Minibinder variants against a bacterial SCP2 domain-containing protein

The target was a bacterial SCP2 domain-containing protein.

Target sequence: MGIKFATDEWGKALMEAVNSSEAYAKAASHWEGDFYFITTAGPGMAKDTYLYLDLWHGKARDAYMVDDPTSKSVAFELRAPIDVWRKVMEKKIDPIRGIMTGQLKLKGNMMTVLKSPKAATELVGCAMKVDTEWPA

Starting binder sequence: NHYSDEEVARQFRIVLRRAKKRIKEAGIPEDPIEFLDALRVAFVEELEKMGFDEEMNERVLQLFFPYAKGAVTEMERAQQ

Predicted starting complex, target first:
């Protein structure tokens, strides 16, 4: 029995994995910018969900689900349906290529993200360490 | 917006030409995934050299993404 995707518990598990990863810390050592990771409503998701993740200099400083996304201003939003997120975490979709092809929708400075492929790869690696329970 | 669509398109074509020249000189990857990665790296590096502000960078990249997707699709079709 794993950790349900798109929950506070899932966000905290991701943050723990990030903060335990030397590979992520090195790859993202200069990164500055917090995120909403957004899972759009669809099969298995009754409504859009917003995971806040505060990524800063190779660490995650906070992680939680947000009910009202307008309650704060974030540097980046990355939006996709749950089946795309699952494929990212199965290494079937590279996140940078997914942004370029429109499978993931990025709001925020595109140049900054496109220049950080290693940090993106290592963040996915951290997410893969979470024992995720996906909706049926 | 500070820039006209025509100016953005012109800068896009300049950056794209430089990126494609680099890929051609280095050897065009036959694998579509490797090609897309090479094109992204070359395009982003040439765009960075232009020294544009954030608006121009973003608007040029918005033209690049559909171009890159189309180029990979054409490569995949030609290999069938």
């Amino acid at each position: 029995m794993g950790i349900k995707f798109a929950t506070d518990e899932w966000g905290k598990a991701l943050m723990e994995a990030v903060n335990s990863s030397e590979a992520y810390a090195k790859a993202a050592s200069h990164w500055e910018g917090d995120f909403y990771f957004i899972t759009t409503a669809g099969p298995g998701m009754a409504k859009d969900t917003y995971l806040y993740l505060d990524l800063w200099h190779g660490k995650a400083r906070d992680a939680y689900m947000v009910d009202d996304p307008t309650s704060k201003s974030v540097a980046f939003e990355l939006r996709a349906p749950i089946d795309v997120w699952r494929k990212v975490m199965e290494k079937k979709i590279d996140p940078i290529r997914g942004i370029m092809t429109g499978q993931l929708k990025l709001k925020g400075n595109m140049m900054t993200v496109l220049k950080s492929p290693k940090a993106a790869t290592e963040l996915v690696g951290c997410a893969m360490k979470v024992d995720t329970e996906w909706p049926a | 917006n500070h820039y006209s669509d025509e100016e953005v398109a012109r800068q896009f074509r300049i950056v794209l030409r430089r990126a494609k020249k680099r890929i051609k000189e280095a050897g065009i990857p036959e694998d579509p995934i490797e090609f897309l990665d090479a094109l992204r790296v070359a395009f982003v590096e040439e765009l960075e050299k232009m020294g544009f502000d954030e608006e121009m960078n973003e608007r040029v990249l918005q033209l690049f993404f559909p171009y890159a997707k189309g180029a990979v699709t054409e490569m995949e079709r030609a290999q069938q």

All structures and binding outcomes here are predictions drawn from modeled interfaces, not measurements.

The first variant carried R40F, in helix 2 of the binder, and ranked far lower than the starting design, which remained the incumbent. R40 had lain against target I96, M100 and P117 and hydrogen bonded to the backbone of L114. Phenylalanine touched I96, M100 and L114 but lost P117 and the hydrogen bond. A rigid ring may have fitted this surface less well than a flexible chain.

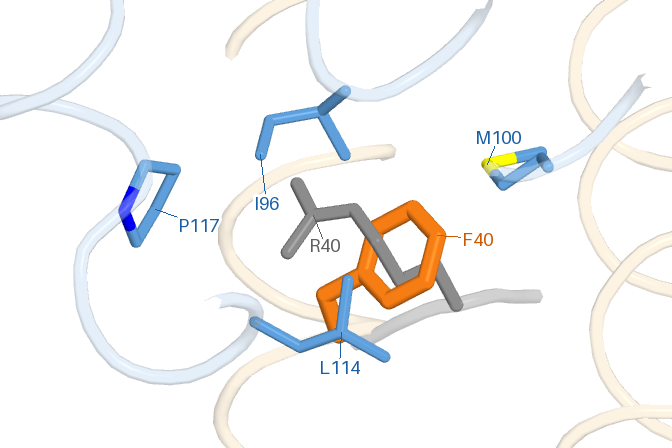
Binder mutation R40F, with the old side chain in gray, the new one in orange, and target I96, M100, L114 and P117 in blue. Throughout, dashed lines are the polar contacts of just the one model drawn; the description keeps to bonds found in a majority of the models.

V44Y, one turn along helix 2, was computed to be strongly unfavorable. The valine had nestled among target M111, L114 and K115, and with tyrosine the binder could not be placed reliably. The ring was probably too large for that space.

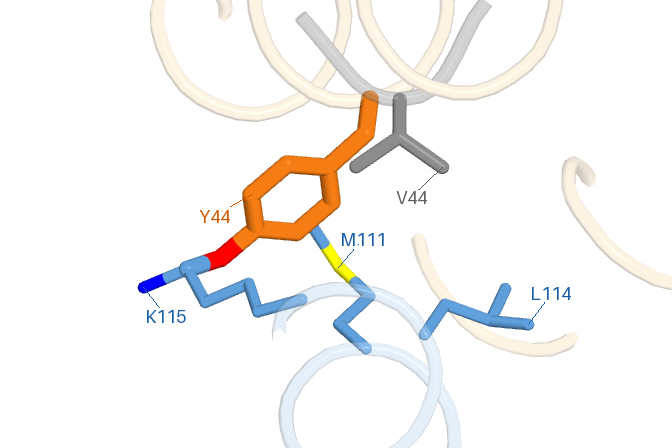
Binder mutation V44Y with target M111, L114 and K115.

The helix 2 mutation D37P was expected to reduce affinity. It removed a salt bridge to target R97, and the proline found no lasting partner. Elsewhere, the backbone of binder P32 gained a hydrogen bond to R97 and binder K69 reached target T101, apparently without making up the loss.

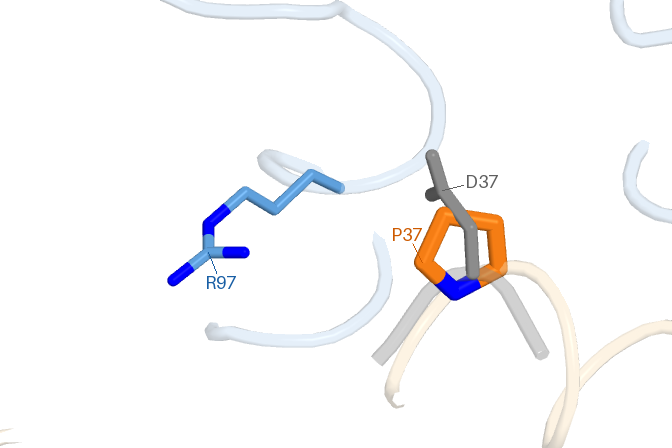
Binder mutation D37P with target R97.

At the same position, D37A ranked far lower than the incumbent. Alanine also gave up the salt bridge to target R97 and made no stable contact of its own. No new contacts appeared elsewhere, which may be why the penalty was larger than with proline.

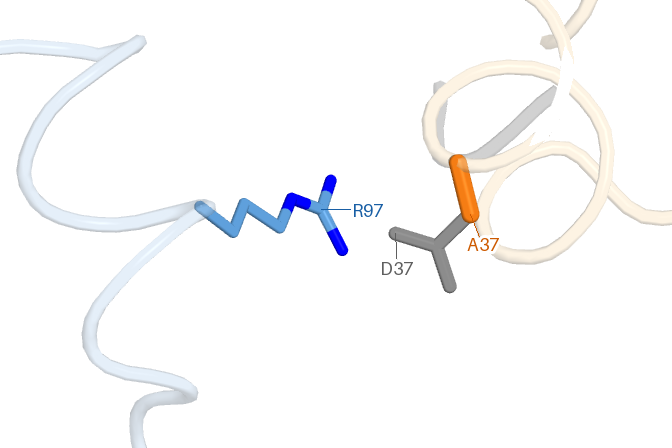
Binder mutation D37A with target R97.

In helix 3, A68N was expected to reduce affinity sharply. The alanine had only grazed target M100, and the variant gave no dependable model of the complex. A larger, polar amide may have been hard to accommodate beside the nonpolar methionine.

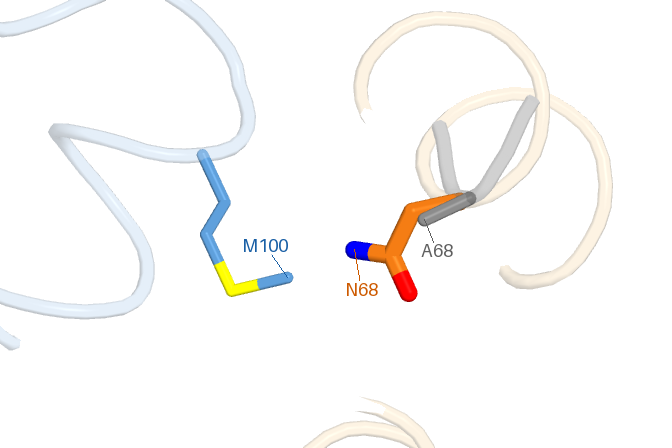
Binder mutation A68N with target M100.

L61H, also in helix 3, was computed to be highly unfavorable. Leucine had rested against a hydrophobic cluster formed by target M110, M111 and L114. The variant's placement was uncertain, but histidine would plausibly have brought polar ring nitrogens among side chains that offered them little hydrogen bonding.

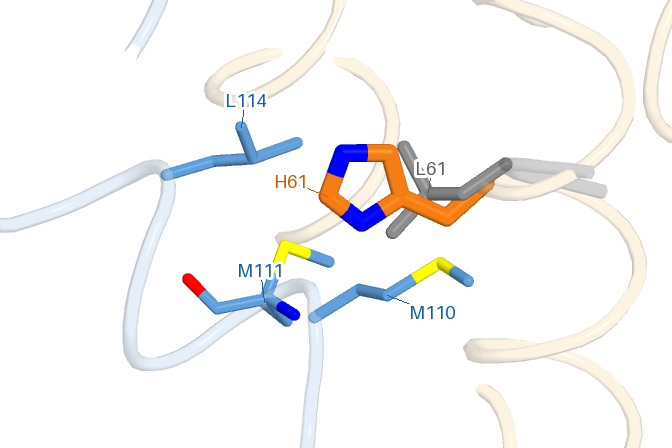
Binder mutation L61H, overlaid on the earlier design's pose, with target M110, M111 and L114.

With E48L in helix 2, the binder ranked far lower. The glutamate had formed a salt bridge with target K115. Leucine leaned on target M111 instead, and binder V44 also lost touch with K115. The charge pair may have held the lysine in place, a role that a nonpolar side chain could not fill.

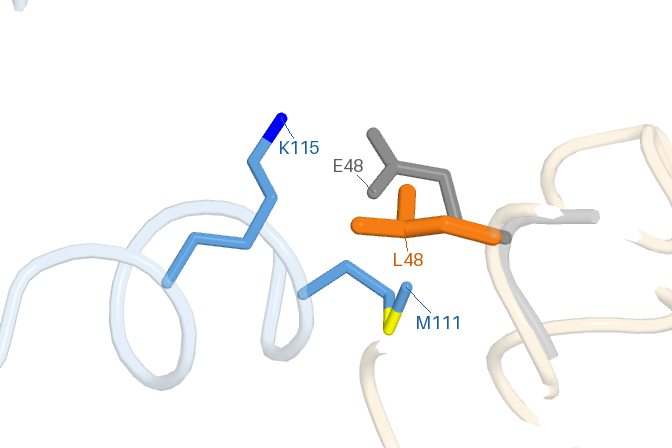
Binder mutation E48L with target M111 and K115.

N57K, in helix 3, was computed to be unfavorable. Asparagine had sat against target M111, whereas lysine only brushed it. The charged side chain may have preferred solvent to the methionine surface.

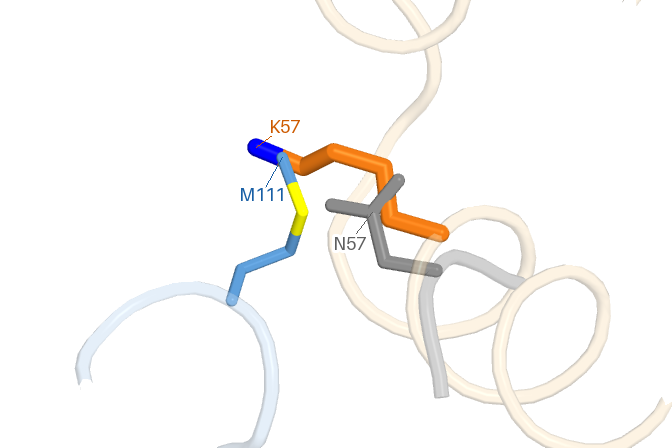
Binder mutation N57K with target M111.

The helix 1 mutation K20A left the ranking essentially unchanged. Neither lysine nor alanine made a persistent contact with the target, consistent with a position outside the interface. The starting design was still the incumbent.

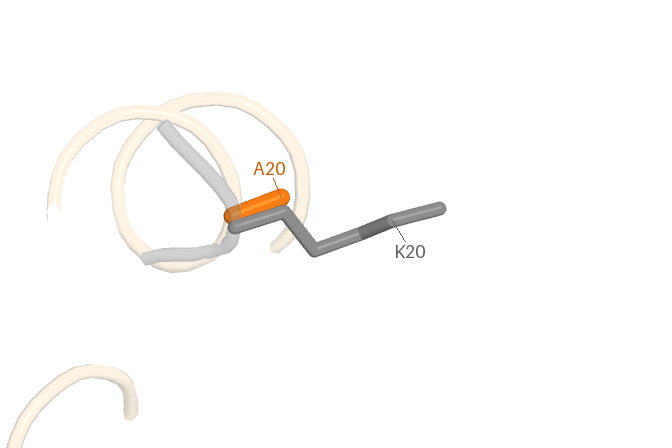
Binder mutation K20A, with no target residue near enough to be drawn.

R40T, in helix 2, was expected to enhance affinity, and this variant became the incumbent. Threonine touched target M100 and L114, giving up the arginine's contacts with I96 and P117 and its hydrogen bond to the L114 backbone. Its neighbors changed partners too: binder I33 met target D94, binder D37 reached target P117 and came near the like-charged D94, and binder L61 lost target L114. Given the phenylalanine result, a compact side chain here may have let helix 2 settle against the target in a way that bulkier ones did not.

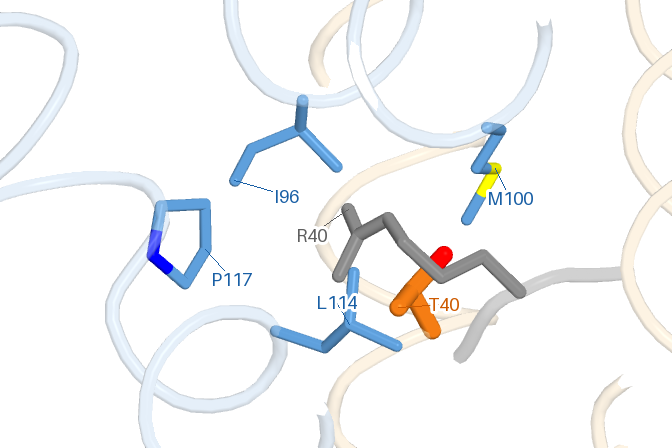
Binder mutation R40T with target I96, M100, L114 and P117.

Made on the T40 background, F65M in helix 3 ranked lower. Phenylalanine had spanned target M100, M110 and L114. Methionine kept M100 and M110 but missed L114, while binder K69 gained a contact with target T101. The broad aromatic ring probably covered this hydrophobic patch better than a narrow, flexible chain.

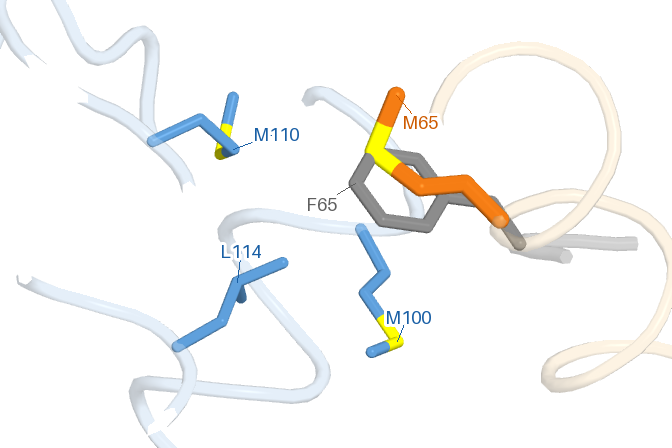
Binder mutation F65M with target M100, M110 and L114.

The helix 3 mutation L61E was expected to reduce affinity greatly. In the incumbent, L61 touched target M111, and with glutamate no trustworthy binding arrangement emerged. Together with L61H, this suggested that the position needed a nonpolar side chain, since burying a carboxylate beside methionine would cost it its hydration.

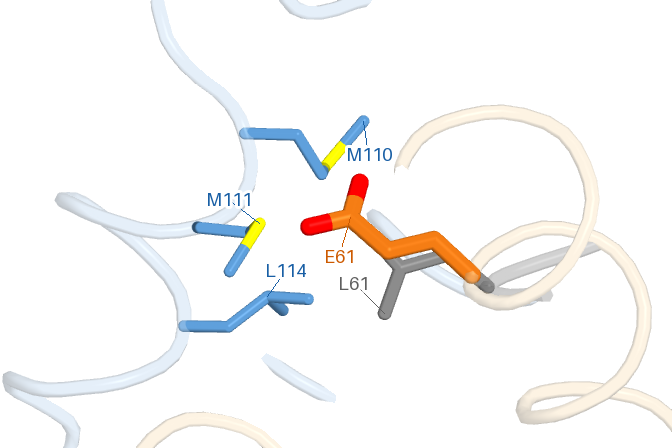
Binder mutation L61E, overlaid on the earlier design's pose, with target M110, M111 and L114.

L47V, in helix 2, was computed to be roughly neutral and was not carried forward. Valine preserved the leucine's contact with target M111, and binder K69 picked up target T101. Either aliphatic side chain seemed adequate here.

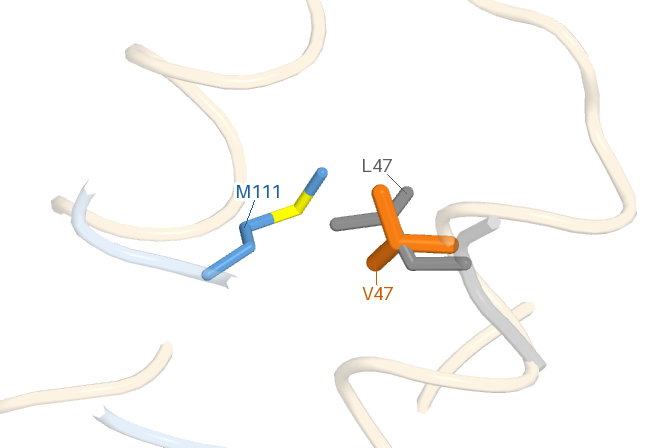
Binder mutation L47V with target M111.

The variant with F64W in helix 3 ranked far lower than the incumbent. Tryptophan still met target M100, as phenylalanine had, but binder L36 and T40 both lost M100 and binder I33 lost target D94. The larger ring may have wedged helix 2 away from the target while keeping its own contact.

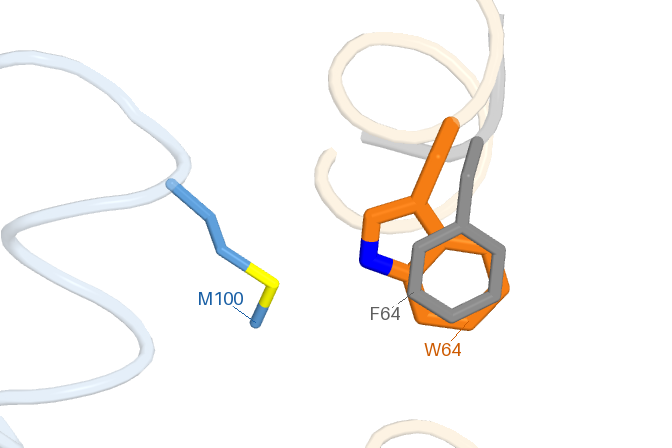
Binder mutation F64W with target M100.

D37H, in helix 2, was computed to be favorable and joined R40T in the incumbent. With T40 present, the aspartate had touched target P117 and sat close to the negative charge of target D94, rather than pairing with R97 as it had at the start. Histidine hydrogen bonded to D94 and lay against D94, I96 and P117, while binder K69 gained target T101. The benefit probably came from exchanging charge repulsion for a hydrogen bond, with the ring also covering nearby nonpolar surface.

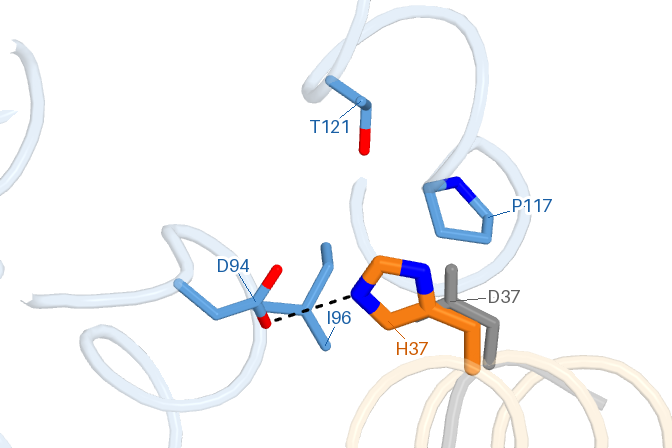
Binder mutation D37H with target D94, I96, P117 and T121.

Back in helix 1, K20R was expected to leave affinity about the same and was not kept. Arginine, like lysine and alanine before it, had no regular partner on the target.

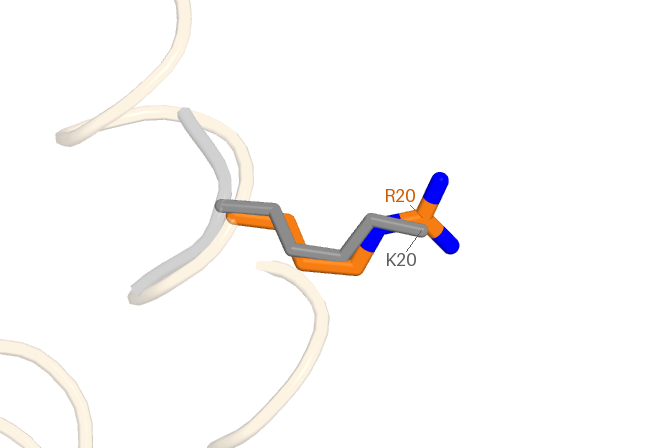
Binder mutation K20R, with no target residue near enough to be drawn.

T73S, in helix 3, ranked about level with the incumbent, which stayed in place. Both threonine and serine only skimmed target R97, so the methyl group that distinguishes them probably contributed little.

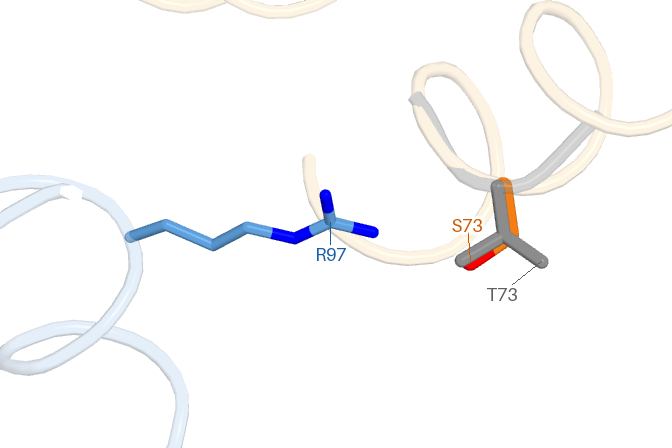
Binder mutation T73S with target R97.

In helix 2, H37R was expected to reduce affinity. Arginine formed a salt bridge with target D94, kept P117 and hydrogen bonded to T121, but lacked the histidine's contact with I96. In helix 3, binder A68 lost target M100 and binder K69 lost target T101. Accommodating the longer side chain may have cost more in close fit than the new polar interactions returned.

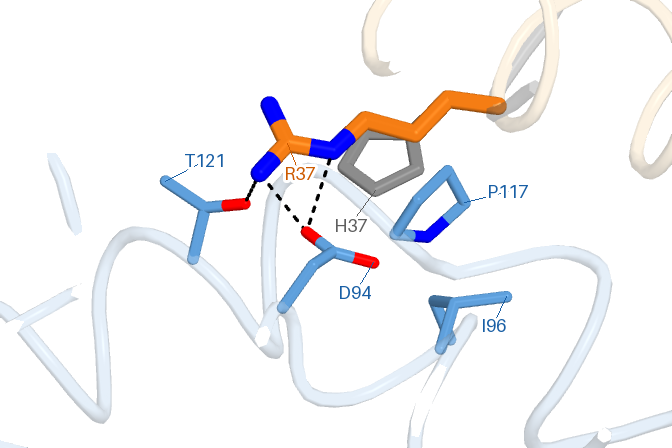
Binder mutation H37R with target D94, I96, P117 and T121.

N57M, in helix 3, was computed to make little difference and was not adopted. Methionine lay against target M111, as asparagine had. Set beside N57K, this suggested that the position accepted polar or nonpolar side chains as long as they stayed on M111.

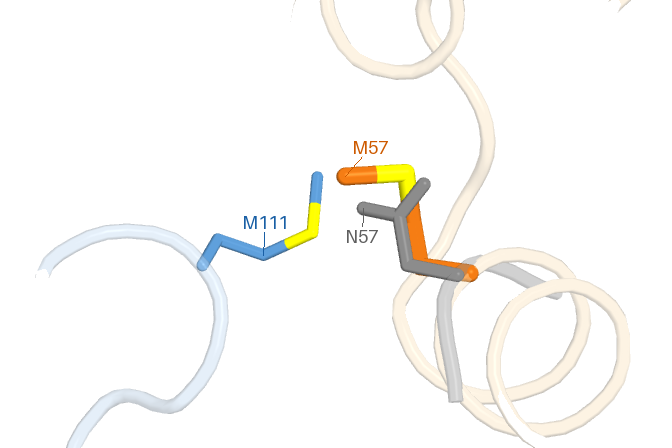
Binder mutation N57M with target M111.

The best design overall carried R40T and D37H. It ranked far higher than the starting design, and its interface was predicted with confidence.

Final binder sequence: NHYSDEEVARQFRIVLRRAKKRIKEAGIPEDPIEFLHALTVAFVEELEKMGFDEEMNERVLQLFFPYAKGAVTEMERAQQ

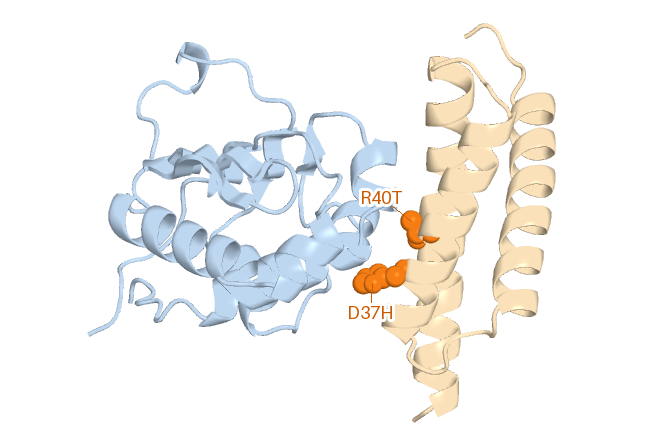
The whole final complex, with the target in pale blue, the binder in pale orange, and the side chains changed by D37H and R40T as orange spheres.

The predictions favored a binder that covered the target's hydrophobic surface at M100, M110, M111 and L114 with closely fitted side chains from helices 2 and 3. Binder L36, T40, F64, F65, A68 and K69 gathered around target M100, with F65 extending to M110 and L114, while binder V44, L47, N57 and L61 surrounded target M111. Among the residues compared, the preference was for compact side chains at binder positions 40, 44 and 68, leucine at 61, and phenylalanine at 64 and 65. Positions 47 and 57 accepted replacements that kept the M111 contact, and the changes at 20 and 73 mattered little.

Around that surface, the predictions favored polar partners for the target's charges: binder E48 paired with target K115 and, alongside T40, histidine at 37 hydrogen bonded to target D94. Binder E76 also formed a salt bridge with target R97 in the final model, although no variant tested it. The changes to avoid, by these predictions, were bulky rings at binder positions 40 and 44, a larger ring at 64, loss of the ring at 65, polar residues at 61 and 68, long positive side chains at 37 and 57, and trading a salt bridge for a nonpolar side chain.